Designing a minibinder for a Pseudopedobacter SEC-C motif domain protein

A methionine on a strand, just past a loop bearing a glutamate and a lysine, marks this site on the SEC-C motif domain protein from Pseudopedobacter. An 89-residue minibinder lies against it. Every structure and effect on binding described here comes from computation, not experiment.

Target: MCPCGSNLDYSLCCMPYHQAKKIAESPLLLMKSRYSAYVMADADYILKTTAPTKVKLYRKGDILKWANSSKWLKLEILYSGEQTVEFKAHYFNEKMQLQIHHERSNFQLLNGKWYYFDADFF

Starting binder: QLSPLEQLEEMVQFYVTEKARRRARRQNGEPDDDDDDDDADLTEEEEEERDMQAFNNMIEYFKAEGVNFSSKQVARVYDRYKRLLRLQQ

Predicted complex (target, then binder):
């Protein structure tokens, strides 16, 4: 089953996005595919889908560290708008302490493609 | 789809693997961001308490999700968990 919470297998859901065979057509689809990329430790997808003006704020090693040191449990969508998605990602850290990453992400459409731009964290 | 018991086994493996990774980095002098290695200088008793707490956290997660394992299931997974932890030393 795909980590994003769909009832489809990963190969039929988020894998095509990660393999660049499909482009996410909404902020919600992009956010779900990025969550799956964290679960799969696909840092290149995270960087590739971050707005070009923001991407240098992120390091591949930091993305991989969080992705690999977390046991991802579930994704909870709280709000989905035209350019904004608010969600909670539930995961265990490496000491098996339950963590809730609560984020309201903003997205931009640039040259026909959606990109993660920035977020508020709670 | 994984059953709840299979999911618990994955959590067990994840913890054991991450603990081994942190120990290896500490032995090589590679800090995990120079502010996070609070496993350094633990007594054997303190380490066992952390391992016990981690396992309890896994069980409590399933309980909160409405899944209660039998006492036999818990004991078997815990015995395997302890064996895996010993093999990592």
């Amino acid at each position: 089953m795909c980590p994003c919470g769909s009832n489809l297998d990963y190969s039929l859901c988020c894998m095509p996005y990660h393999q660049a065979k499909k482009i996410a057509e909404s902020p919600l689809l992009l956010m779900k595919s990025r969550y799956s990329a964290y679960v799969m430790a696909d840092a290149d997808y995270i960087l590739k889908t971050t707005a070009p003006t923001k991407v240098k704020l992120y390091r591949k090693g930091d993305i991989l560290k969080w992705a690999n040191s977390s046991k991802w449990l579930k994704l909870e969508i709280l709000y989905s708008g035209e350019q904004t998605v608010e969600f909670k990602a539930h995961y265990f850290n490496e000491k098996m302490q339950l963590q809730i990453h609560h984020e309201r992400s903003n997205f931009q459409l640039l040259n026909g493609k959606w990109y993660y731009f920035d977020a508020d964290f709670f | 789809q994984l059953s709840p018991l299979e999911q618990l086994e994955e959590m067990v493996q994840f913890y054991v693997t991450e603990k081994a990774r942190r120990r290896a980095r500490r032995q090589n002098g590679e800090p995990d961001d120079d502010d996070d290695d609070d496993d350094a200088d633990l007594t054997e008793e303190e380490e066992e308490e952390r391992d016990m707490q981690a396992f309890n956290n896994m069980i409590e997660y399933f309980k909160a999700e409405g899944v209660n394992f039998s006492s036999k299931q818990v004991a078997r997974v815990y015995d395997r968990y302890k064996r895996l932890l010993r093999l990592q030393q």

All changes are made in the binder. Each mutant is built from, and compared with, the reference: the best design so far.

1. What does F14D do to the binder's affinity for the target? Prediction: it lowers it sharply. Phe14, on the binder's first helix, lies against the target's Ser69, Ser70, Lys71, Glu94 and Met96. Aspartate makes no lasting contact, and the binder's Glu18 stops packing against Glu94, leaving their negative charges close together. A small, charged group is probably a poor substitute for a broad nonpolar ring. Phe14 stays.

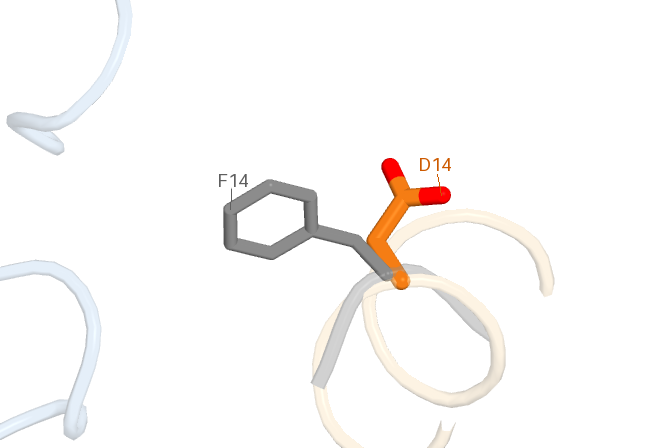
F14D, with the old binder laid onto the new pose, the old side chain gray and the new one orange; target residues, blue in close-ups, are too distant to appear. Here and below, any dashes link polar atoms that lie close in one sampled model; only those that persist from model to model count as bonds in the text.

2. Would D32P be likely to compromise the binder's hold on the target? Prediction: no, the hold probably stays the same. Position 32 lies in the binder's acidic loop, and neither aspartate nor proline engages the target steadily there. The binder's Arg22 is no longer near the like charge of the target's Lys95, to no evident benefit. The change is not kept.

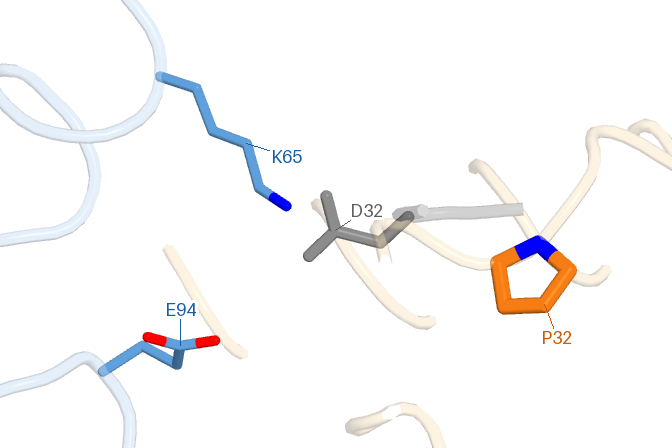
D32P, with the target's Lys65 and Glu94.

3. Is F14I expected to increase affinity? Prediction: no, a large decrease is expected. The mutant cannot be placed on the target with confidence, so its contacts cannot be read. Isoleucine is hydrophobic but branched and shorter than phenylalanine, which suggests that the site needs the ring's shape and reach as well as its nonpolar character. The reference stands.

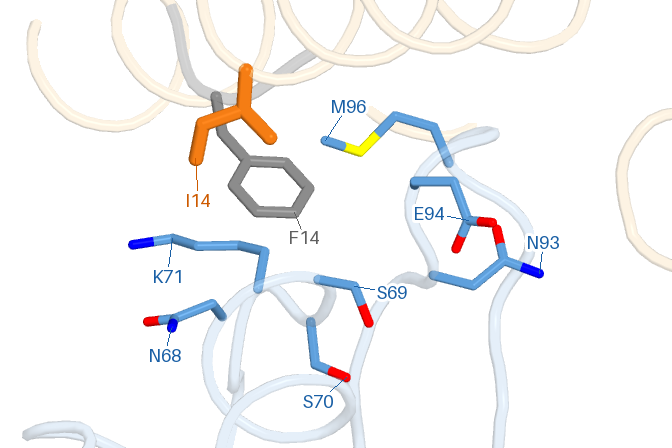
F14I, with target residues including Ser69, Lys71, Glu94 and Met96.

4. If F14A were the only difference from the reference, would binding remain the same? Prediction: no, it would fall steeply. Alanine keeps none of the ring's contacts, and the binder shifts. Its Glu10 loses a salt bridge to the target's Lys71, while its Met11 and Tyr15 leave the target's Phe92 and Met96, respectively. New contacts from the second helix do not appear to compensate. The ring seems to help seat the whole first helix, and it is retained.

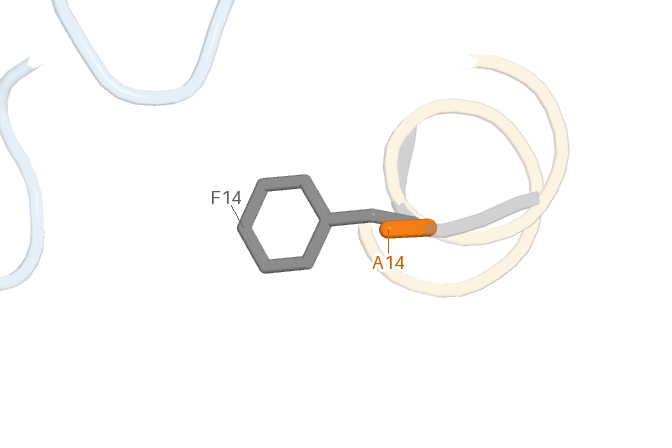
F14A, with the old binder laid onto the new pose and no target residue near enough to draw.

5. Should F14Y be a priority when choosing which binders to make? Prediction: no, binding falls, though less than with the other replacements of Phe14. Tyrosine keeps the ring but packs only against the target's Lys71, and the binder's Met11 loses touch with Lys71 and Met96. The added hydroxyl may not fit where phenylalanine sits, displacing the ring. The change is dropped.

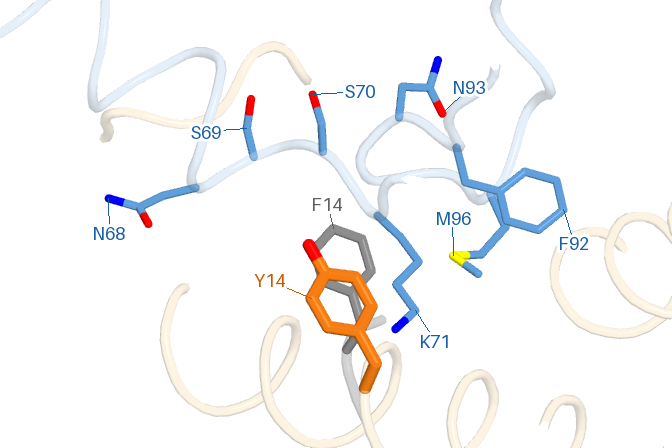
F14Y, with target residues including Ser69, Lys71, Phe92 and Met96.

6. Assume N56D is introduced. Does binding drop? Prediction: no, it stays level. Position 56, on the binder's second helix, has no stable contact with the target as either residue. Elsewhere, the binder's Asp33 loses its packing and salt bridge with the target's Lys65, so that pairing probably contributes little. The reference is unchanged.

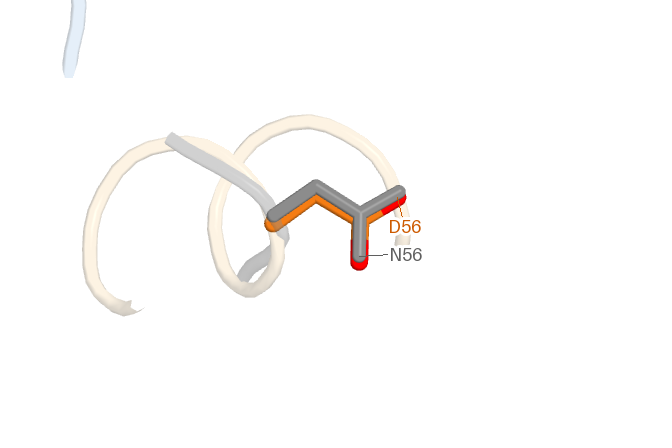
N56D, with no target residue near enough to draw.

7. What does D39L do to affinity? Prediction: nothing meaningful. Asp39, in the binder's acidic loop, only grazes the target's Lys95, whereas leucine packs against it. A nonpolar contact with a flexible lysine may be worth little, or may just offset the loss of a nearby negative charge. Asp39 stays.

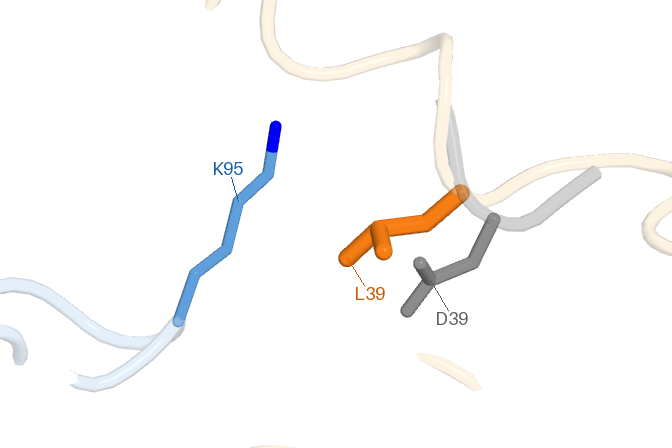
D39L, with the target's Lys95.

8. Would Y61L be likely to compromise the binder's hold? Prediction: yes, severely. Tyr61, on the second helix, rests on Leu73 and Phe92, a hydrophobic patch on the target's strands. With leucine there, no reliable bound arrangement emerges, so any explanation is tentative. A smaller side chain without a flat face probably cannot cover the patch. The mutant is set aside.

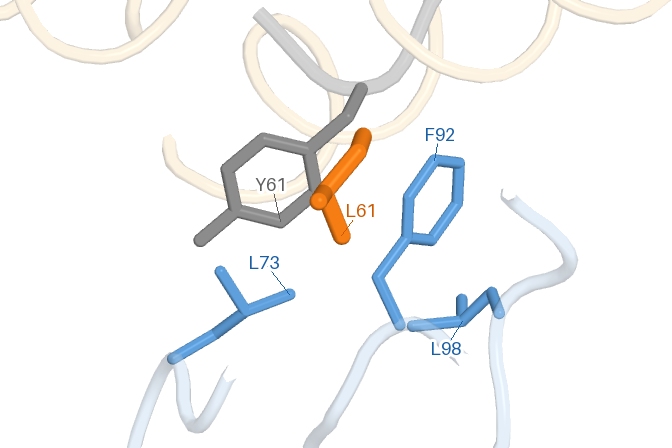
Y61L, with the target's Leu73, Phe92 and Leu98.

9. Is M11W expected to increase affinity? Prediction: no, a decrease is expected. Met11, on the first helix, packs against the target's Lys71, Phe92 and Met96. Tryptophan keeps these partners and adds Leu73, while the binder's Asn57 stops packing against Met96. The contacts alone do not explain the decline; a rigid, bulky ring may fit this space less comfortably than flexible methionine. Met11 stays.

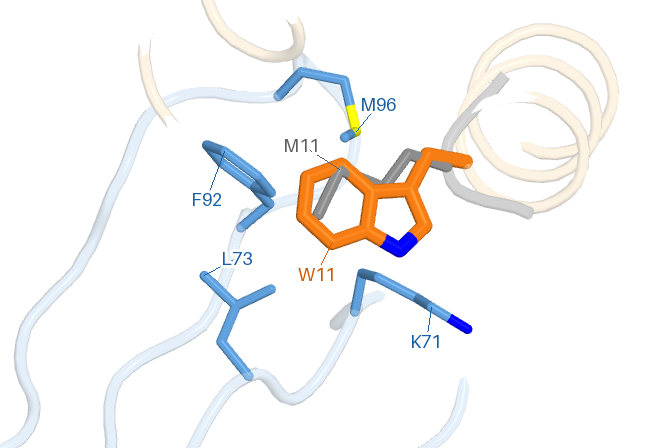
M11W, with the target's Lys71, Leu73, Phe92 and Met96.

10. If Y61W were the only difference from the reference, would binding remain the same? Prediction: no, it would increase. Tryptophan keeps tyrosine's contacts with the target's Leu73 and Phe92 and also reaches Leu98. Elsewhere, the binder's Asp35 gains contact with the target's Lys95, and Asn57 again stops packing against Met96. Read alongside Y61L, this suggests that the patch rewards a broad aromatic surface. This mutant becomes the reference.

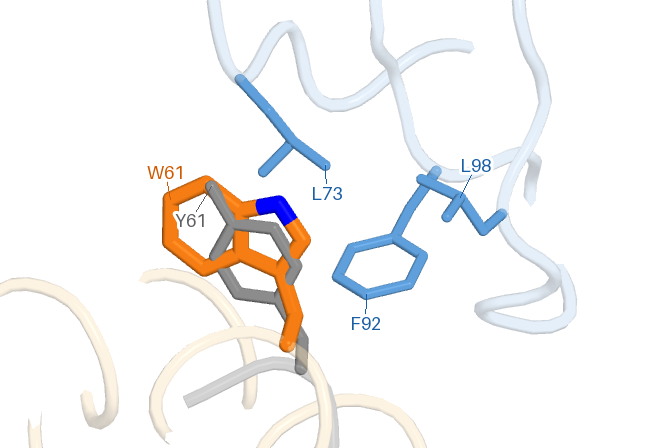
Y61W, with the target's Leu73, Phe92 and Leu98.

11. Should E18M be a priority when choosing which binders to make? Prediction: yes, binding rises. Glu18, on the first helix, packs against the target's Glu94, putting acid beside acid. Methionine keeps the packing without the charge, and the binder's Arg25 now forms a salt bridge with Glu94, although Asp35 loses its contact with Lys95. Removing the negative charge probably eases repulsion and favors the arginine pairing. E18M joins Y61W in the reference.

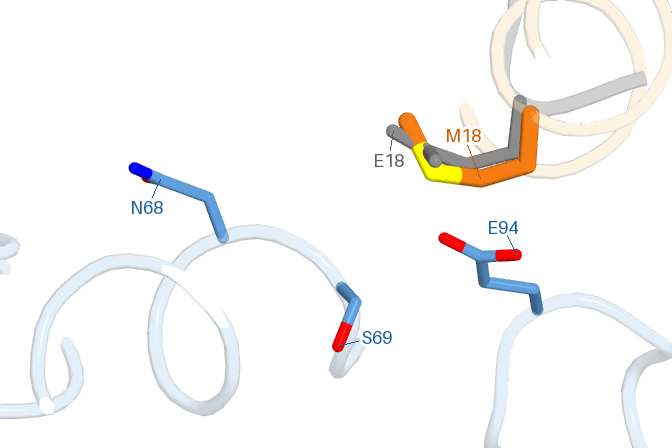
E18M, with the target's Asn68, Ser69 and Glu94.

12. Assume E65D is introduced. Does binding drop? Prediction: yes, it drops. Glu65, on the binder's second helix, forms a salt bridge with the target's Lys74. Aspartate has the same charge but makes no lasting contact, probably because it is one methylene too short. Glu65 is retained.

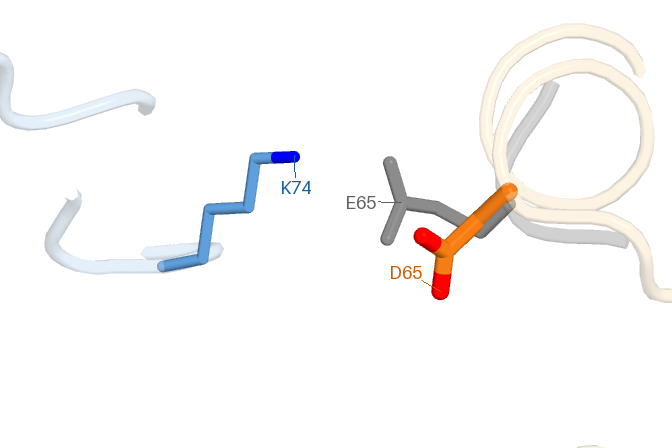
E65D, with the target's Lys74.

13. What does Q13D do to affinity? Prediction: affinity holds steady. Although position 13 adjoins Phe14 on the binder's first helix, neither glutamine nor aspartate engages the target there, and the other contacts are undisturbed. The change is not carried forward.

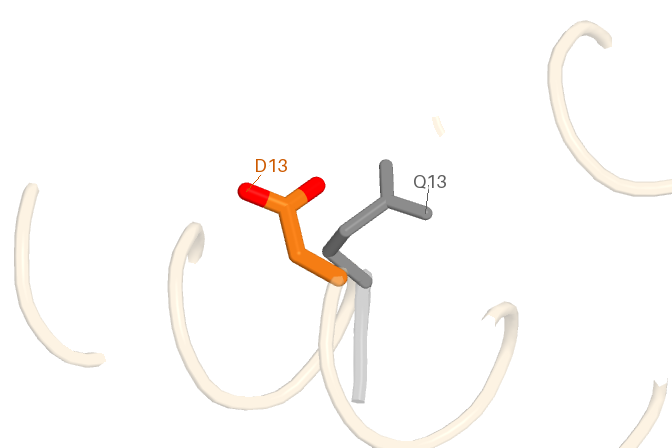
Q13D, with no target residue near enough to draw.

14. Would A75S be likely to compromise the binder's hold? Prediction: no, the hold probably stays the same. Position 75, on the third helix, makes no steady contact as alanine or serine. The binder's Trp61 loses contact with the target's Lys74 and Leu98 at no clear cost, a reason not to credit tryptophan's advantage to Leu98 alone. The reference stands.

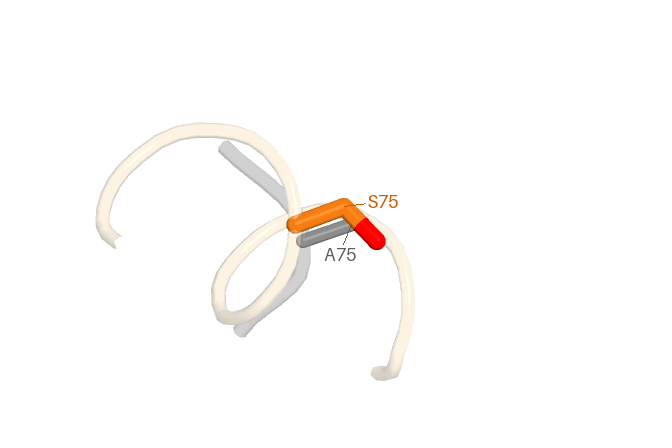
A75S, with no target residue near enough to draw.

15. Is A54L expected to increase affinity? Prediction: no, a large decrease is expected. Ala54, on the second helix, packs against the target's Met96. Leucine does too, but the binder's Met11 loses contact with Met96, and its Asn57 loses a hydrogen bond to that residue's backbone. The larger side chain probably crowds Met96 and pushes these partners away. Ala54 stays.

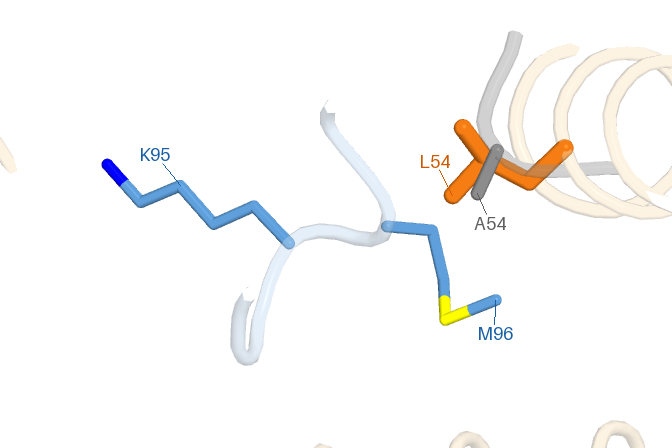
A54L, with the target's Lys95 and Met96.

16. If L87A were the only difference from the reference, would binding remain the same? Prediction: yes, essentially. Position 87, near the end of the third helix, has no stable target contact before or after. The binder's Gln1 gains a hydrogen bond to the backbone of the target's Met1, but this link between chain ends brings no clear benefit. The change is not kept.

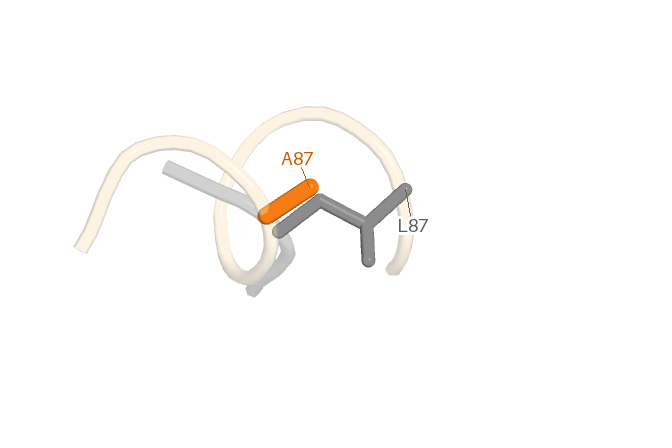
L87A, with no target residue near enough to draw.

The best design carries E18M/Y61W. It is predicted to bind far better than the starting binder, and its interface is modelled with confidence.

Final binder: QLSPLEQLEEMVQFYVTMKARRRARRQNGEPDDDDDDDDADLTEEEEEERDMQAFNNMIEWFKAEGVNFSSKQVARVYDRYKRLLRLQQ

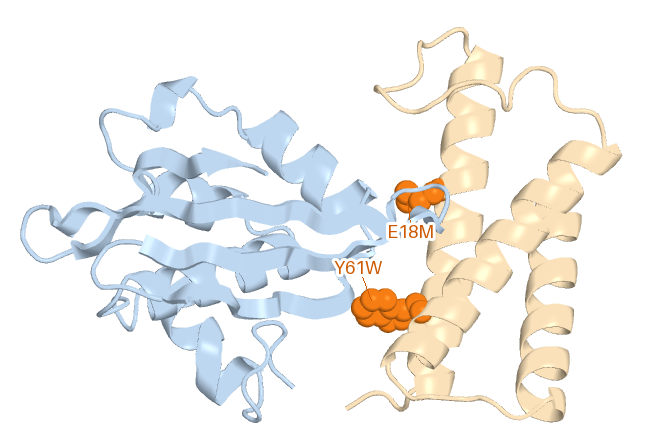
The final complex, with the target pale blue, the binder pale orange and the side chains changed by E18M/Y61W as orange spheres.

The predictions favor a closely fitted nonpolar core around the target's Met96 and Phe92. On the binder, position 14 wants phenylalanine, with even tyrosine falling short. Position 61 wants a large aromatic over the target's Leu73 and Phe92, with tryptophan the best of those tried. Bulk is not favored everywhere: methionine suits position 11 better than tryptophan, and alanine at 54 appears to leave room for the binder's Asn57 to reach the backbone of Met96.

Around that core, the predictions favor an uncharged methionine at binder position 18 beside the target's Glu94, which pairs with the binder's Arg22 and Arg25 in the final model. They also favor a glutamate at 65, long enough to reach the target's Lys74. The changes tried at 13, 32, 39, 56, 75 and 87 make little predicted difference. The things to avoid are losing the ring at 14 or 61, crowding Met96, placing an acid against Glu94 and shortening the side chain that pairs with Lys74.